Designing a nanobody against a bacterial MmcQ/YjbR family protein

The surface this nanobody covers is a set of strands and their neighbouring loops on a bacterial DNA-binding protein of the MmcQ/YjbR family. It mixes aromatic and aliphatic side chains with charged and polar ones. Every structure and every change in binding described here is predicted by computer, with nothing measured.

Target sequence: MEHPPPAELTDPDLIALRDFALGLPDAVETLPWGERAWGVRKKNFAFFHTGEHGVSLTCKLPESRYAVEHLPYVKPAGYNLGKSGWMTATIPPGEKVPVDELLDWLDESYRAVAPKTLVKALDARET

Starting nanobody: QVQLVESGGGLVQAGGSLRLSCAASGYTSDLWMMGWFRQAPGKEREGVAAMDLLNDVPLYADSVKGRFTISRDKGKNTVYLQMDSLKPEDTATYYCAAARPDDSDEEDYHWGQGTQVTVSS

Residues are numbered sequentially along each chain, without an antibody numbering scheme. All substitutions are in the binder, many in its three binding loops, CDR1 to CDR3. Each candidate is built on and compared with the parent sequence, the best design so far.

1. Do Thr28 to Ser and Ser104 to Ala leave the target more firmly bound? Yes, more firmly, by prediction. In CDR3, Ala104 gives up serine's hydrogen bonds to the target's Lys42 but rests against both Lys42 and Lys43, whose long hydrocarbon stems may suit a methyl group. In CDR1, position 28 loses a faint contact with the target's Asn80. Neither substitution can take sole credit, and both enter the parent sequence.

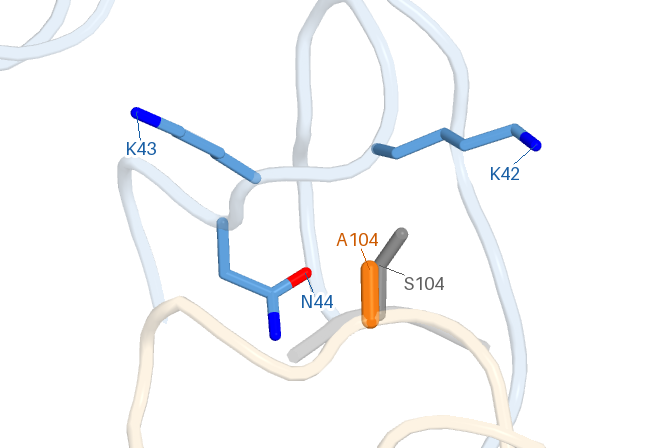
Ser104 to Ala beside the target's Lys42, Lys43 and Asn44, with the old side chain gray, the new one orange and target residues blue. Dashes in these pictures mark polar contacts in a single prediction; the text goes by what most predictions agree on, which may be fewer bonds.

2. What is the predicted effect of Val57 to Thr, Leu59 to Tyr and Ala104 to Val? Negligible. In CDR2, Thr57 reaches the target's His49, while Tyr59 keeps leucine's contacts with the target's Trp33 and Glu35 and adds a hydrogen bond to the latter. Val104 meets the same two lysines as alanine. The extra contacts bring no evident benefit, so the parent sequence stays.

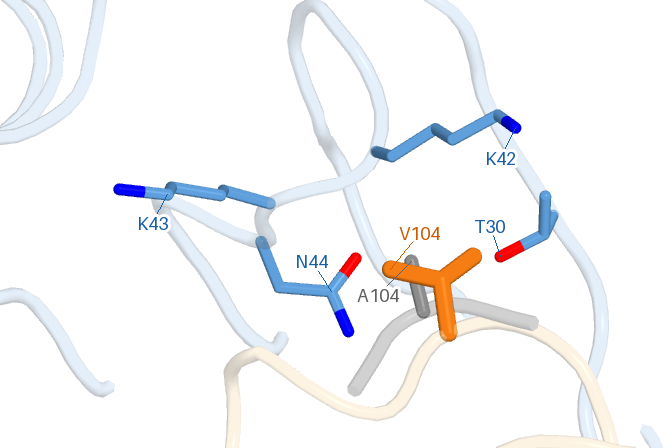
Ala104 to Val near the target's Thr30, Lys42, Lys43 and Asn44.

3. With Asn55 to Lys, Leu59 to Ile and Pro101 to His, does predicted binding drop? Yes, steeply. Pro101 in CDR3 sits against the target's Phe47, Leu81 and Trp86. Histidine gains a hydrogen bond to Trp86 but loses Phe47 and one backbone bond to Asn44, suggesting a poor fit in this hydrophobic spot. Lys55 also loses a hydrogen bond to the target's Ser56, and Ile59 leaves the target's Glu35, so the cost may be shared.

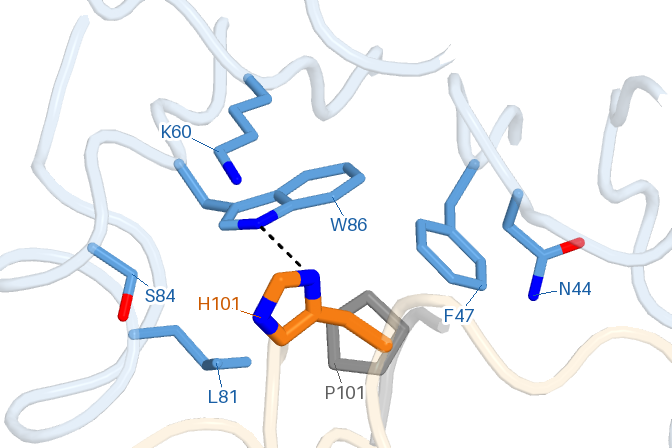
Pro101 to His among target residues including Asn44, Phe47, Leu81 and Trp86.

4. Is the target expected to be held more firmly after Met33 to Tyr and Leu59 to Trp? No, less firmly. Tyr33 in CDR1 lies against the target's Trp33, which methionine only grazes. The binder's Trp59 touches that same residue and hydrogen bonds to its backbone, but loses the target's Glu35. Two new large rings may be more than this site comfortably holds.

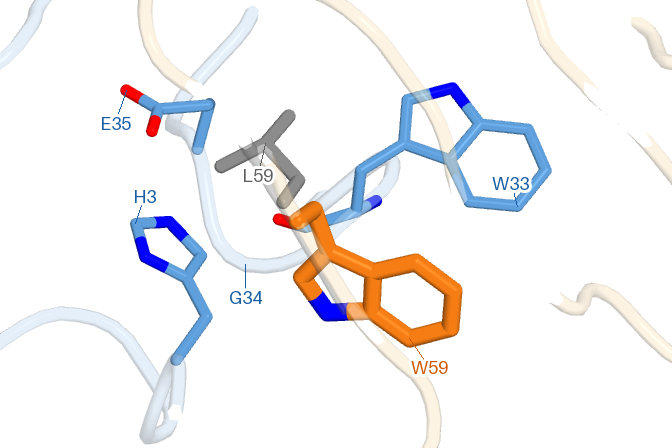
Leu59 to Trp near the target's His3, Trp33, Gly34 and Glu35.

5. What verdict describes predicted binding after Trp32 to Phe, Val57 to Gln and Ala104 to His? Decline, and a large one. The smaller Phe32 keeps the target's Phe47 but loses Pro32, and Gln57 scarcely reaches the target. His104 trades the target's Lys43 for Thr30, while the binder's Asp105 stops resting against Lys42. A ring at 104 may disturb CDR3, although this candidate cannot single it out.

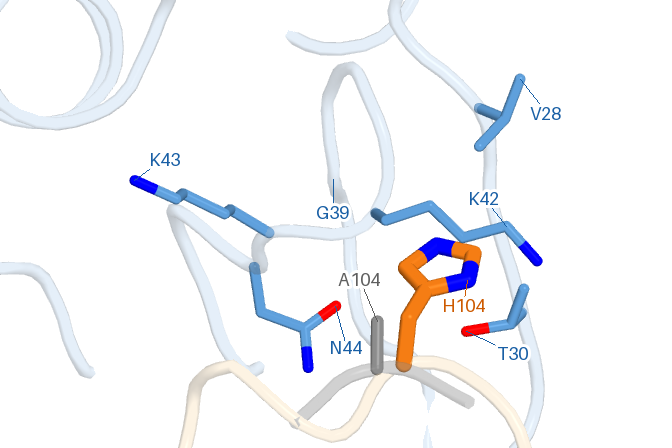
Ala104 to His among target residues including Thr30, Lys42, Lys43 and Asn44.

6. Do Asp30 to Thr, Leu31 to Ala and Leu53 to Trp lower predicted binding? Yes, sharply. In the parent sequence, Asp30 touches the target's Leu81, Leu31 brushes it, and Leu53 brushes the target's Gly78. The candidate has no reliable modelled position on the target, so there are no new contacts to explain the loss.

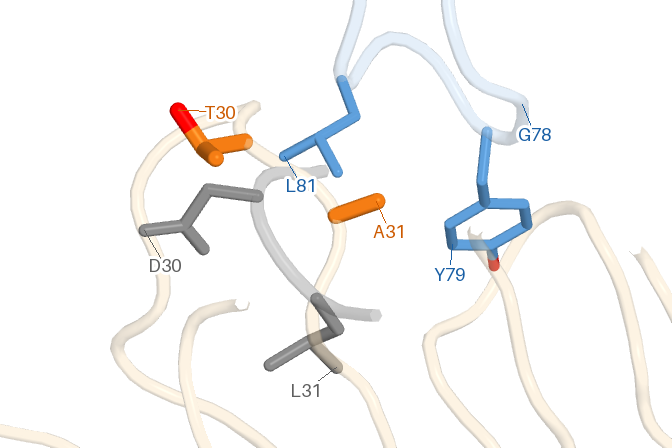
Asp30 to Thr and Leu31 to Ala near the target's Gly78, Tyr79 and Leu81.

7. Might Pro101 to Tyr and Tyr109 to Lys give a firmer hold? No, the predicted hold is far weaker. Tyr101 retains the target's Phe47 and Trp86 but loses Leu81 and a backbone bond to Asn44, and the binder shifts on the target. Lys109, also in CDR3, adds only a glancing contact with the target's Trp33. Together with the histidine result, this suggests that position 101 lacks room for an aromatic ring.

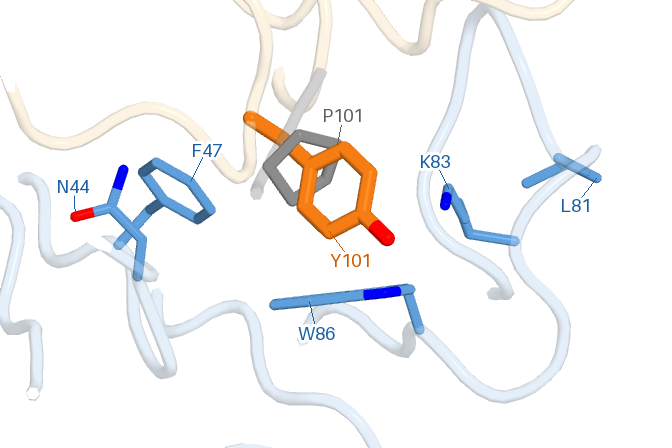
Pro101 to Tyr among target residues including Asn44, Phe47, Leu81 and Trp86.

8. Briefly, what do Leu54 to Tyr and Val57 to Thr do to predicted binding? Weaken it. In CDR2, Tyr54 keeps the target's Phe47 and Thr58 and extends to Ala77 and Trp86, but the binder's Pro101 loses the target's Leu81. Position 57 makes no lasting contact with either side chain. Tyrosine may be intruding on the patch that CDR3 uses.

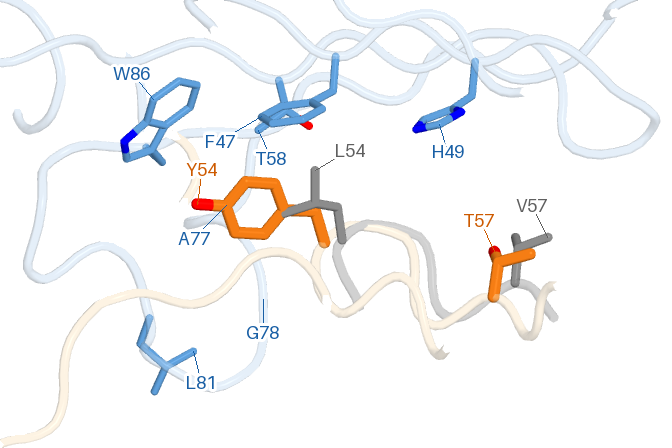
Leu54 to Tyr and Val57 to Thr near target residues including Phe47, His49, Thr58 and Trp86.

9. Does predicted binding fall with Asn55 to His and Pro101 to Val? No, it climbs. Where asparagine touches the target's His49 and hydrogen bonds to Ser56, His55 spreads across Phe47, Phe48, His49 and Ser56 and hydrogen bonds to Thr58. A polar ring plausibly suits this partly aromatic, partly hydroxyl-bearing surface. Compact Val101 preserves all three of proline's hydrophobic partners, though it loses one backbone bond to the target's Asn44. The pair joins the parent sequence.

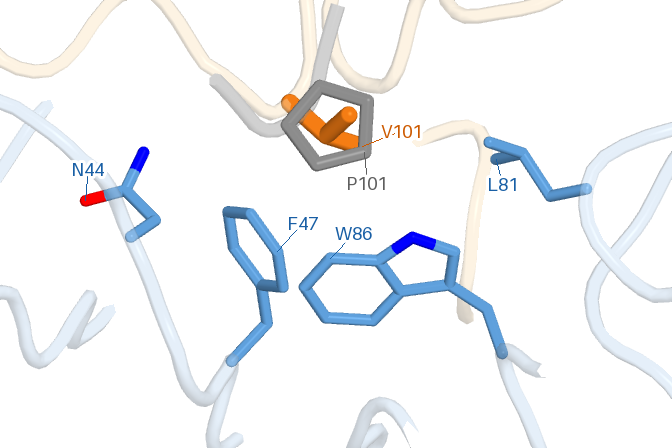
Pro101 to Val beside the target's Asn44, Phe47, Leu81 and Trp86.

10. Do Ala50 to Val, Val57 to Thr and Leu59 to Gly tighten the modelled complex? No, they loosen it greatly. Val50 in CDR2 touches the target's Trp33 as alanine does, and Thr57 eases away from the target's His49. Gly59 has no side chain and forfeits both the target's Trp33 and Glu35. That lost cover is a likely cause, though crowding by Val50 may contribute.

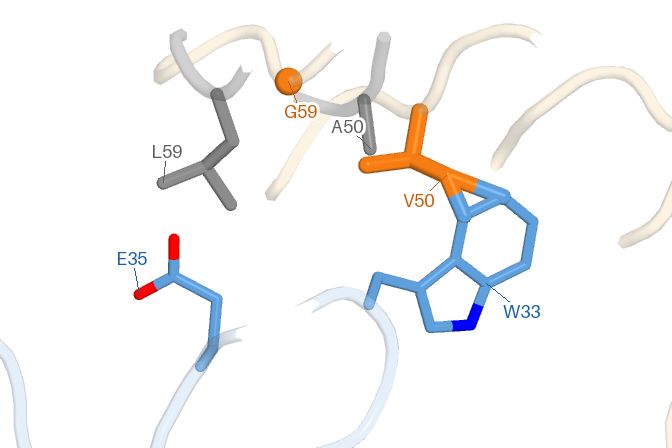
Leu59 to Gly and Ala50 to Val near the target's Trp33 and Glu35.

11. How much do Asp30 to Gly and Val101 to Thr change predicted binding? Little. Position 30 only skims the target's Leu81 in either form. Threonine, shaped much like valine, keeps the target's Phe47, Leu81 and Trp86, and a second backbone bond to Asn44 returns. Size seems to matter more here than strict hydrophobicity. The parent sequence is unchanged.

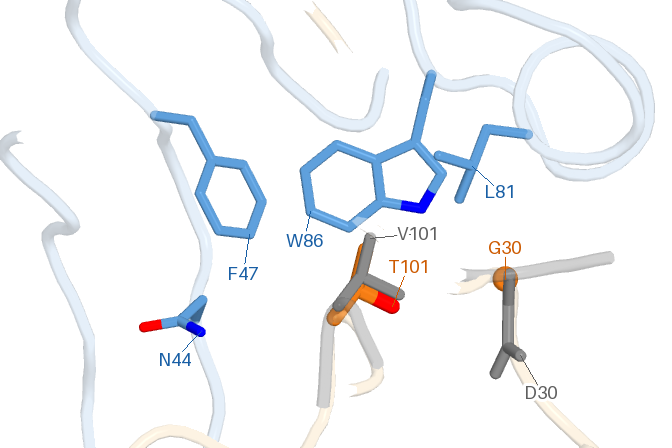
Val101 to Thr and Asp30 to Gly with the target's Asn44, Phe47, Leu81 and Trp86.

12. Is binding predicted to drop with Trp32 to Phe and Asp102 to Glu? No, it holds about steady. Phe32 loses the target's Glu35 but keeps Pro32 and Phe47, and Glu102 in CDR3 remains at the fringe of the target's Lys42 and Lys43. Phenylalanine thus appears tolerable here, which casts suspicion on the other substitutions in candidate 5. Neither change is kept.

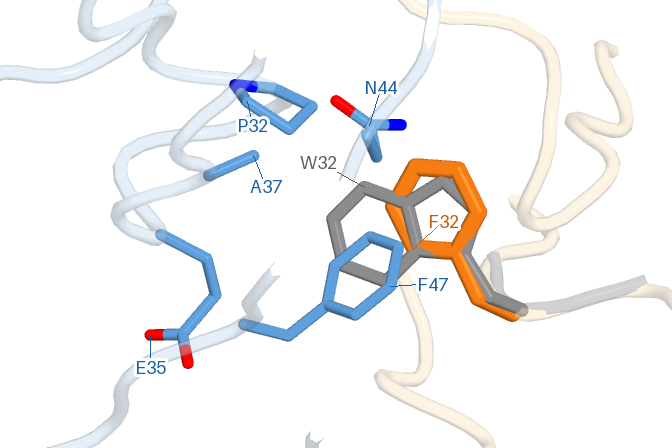
Trp32 to Phe among target residues including Pro32, Glu35 and Phe47.

13. Do Ser28 to Thr, Met33 to Val and Leu54 to Thr secure the target more firmly? Yes, far more firmly, in the prediction. Thr54 keeps the target's Phe47 and Thr58, adds Leu81 and forms a backbone bond with Gly78. Val33 leaves the target's Glu35 but stays against Trp33, which gains hydrogen bonds to the backbone of the binder's Trp36 and Ala49. Thr28 merely brushes the target's Tyr79. Shorter side chains at 33 and 54 may let the binder settle closer, and all three substitutions are carried forward.

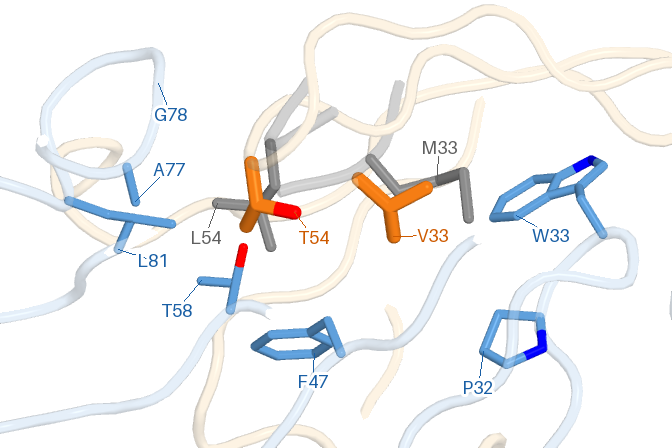
Leu54 to Thr and Met33 to Val among target residues including Trp33, Phe47, Thr58, Gly78 and Leu81.

14. What word sums up predicted binding after Asp103 to Leu, Glu106 to Asp and Tyr109 to Asn, all in CDR3? Collapse. In the parent sequence, Glu106 touches the target's Met1 and hydrogen bonds to His3, while Asp103 and Tyr109 make only marginal contacts. Aspartate may be too short for that job, but the candidate cannot be placed on the target with confidence, so the cause remains uncertain.

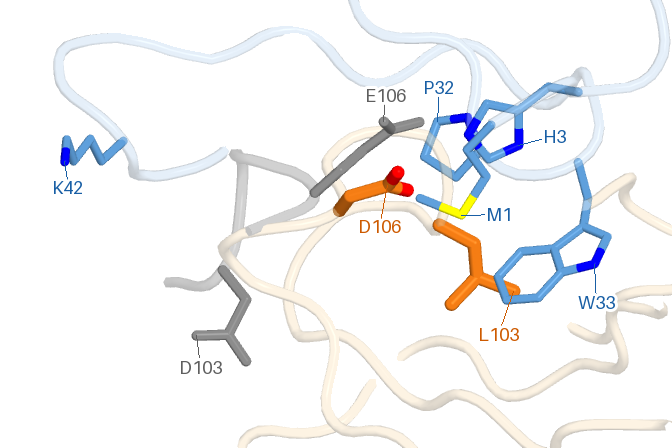
Asp103 to Leu and Glu106 to Asp, laid onto the parent's pose, near target residues including Met1, His3 and Lys42.

15. Do Thr54 to Asp, His55 to Asn and Val101 to Leu reduce predicted binding? Yes, it drops. The binder shifts, and Asp54 exchanges all of threonine's contacts for a salt bridge with the target's Lys43. Asn55 touches only the target's Phe47 and Trp86, and Leu101 leaves its hydrophobic site for the target's Lys42. One new charge pair apparently cannot replace the close fit of these three positions.

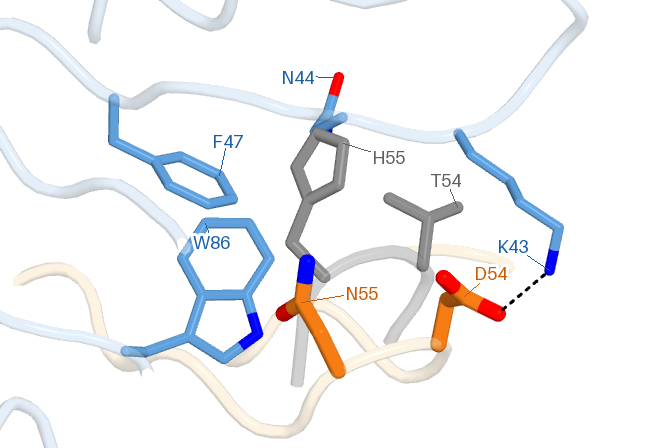
His55 to Asn and Thr54 to Asp, with the parent laid onto the new pose, near the target's Lys43, Asn44, Phe47 and Trp86.

16. Would Gly35 to Ala and Ala97 to Arg strengthen the predicted grip? No, it becomes much weaker. Ala35 in CDR1 now presses against the target's Trp33, while Arg97 in CDR3 leaves that residue for the target's Met1. The target's Trp33 loses its contact with Val33 and both hydrogen bonds to the binder's backbone. Added bulk probably fills space that this ring needs.

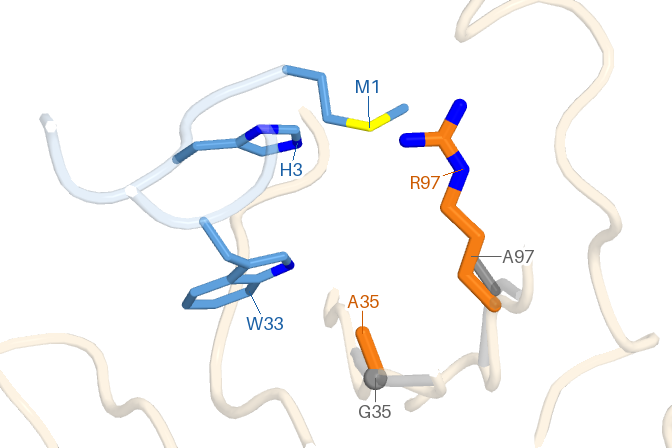
Ala97 to Arg and Gly35 to Ala near the target's Met1, His3 and Trp33.

The best design overall is candidate 13, predicted to bind far better than the start and with a confidently modelled interface. It carries Met33 to Val, Leu54 to Thr, Asn55 to His, Pro101 to Val and Ser104 to Ala, with position 28 back at threonine.

Final nanobody: QVQLVESGGGLVQAGGSLRLSCAASGYTSDLWVMGWFRQAPGKEREGVAAMDLTHDVPLYADSVKGRFTISRDKGKNTVYLQMDSLKPEDTATYYCAAARVDDADEEDYHWGQGTQVTVSS

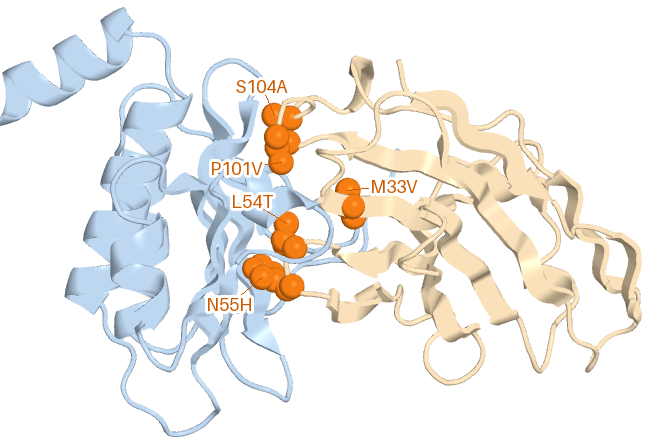
The final complex, with the target pale blue, the binder pale orange and side chains that differ from the start as orange spheres.

The predictions favor a binder that leaves room for the target's Trp33, with small Gly35, Ala50 and Ala97, compact Val33, and a substantial side chain such as Leu59 for cover. Around the target's Phe47, Thr58, Leu81 and Trp86, they favor an aromatic residue at 32, threonine at 54, histidine's polar ring at 55, and valine or threonine at 101. Beside the target's Lys42, they favor a small residue at 104, with acidic Asp105 and Glu107 forming salt bridges, while Glu106 reaches the target's His3.

Because the substitutions come in groups, these preferences are inferences. The predictions argue against aromatic rings at 33, 54, 101 or 104, charge at 54 or 55, glycine at 59, and added bulk at 35 and 97. On this target, they reward a close fit more than larger side chains.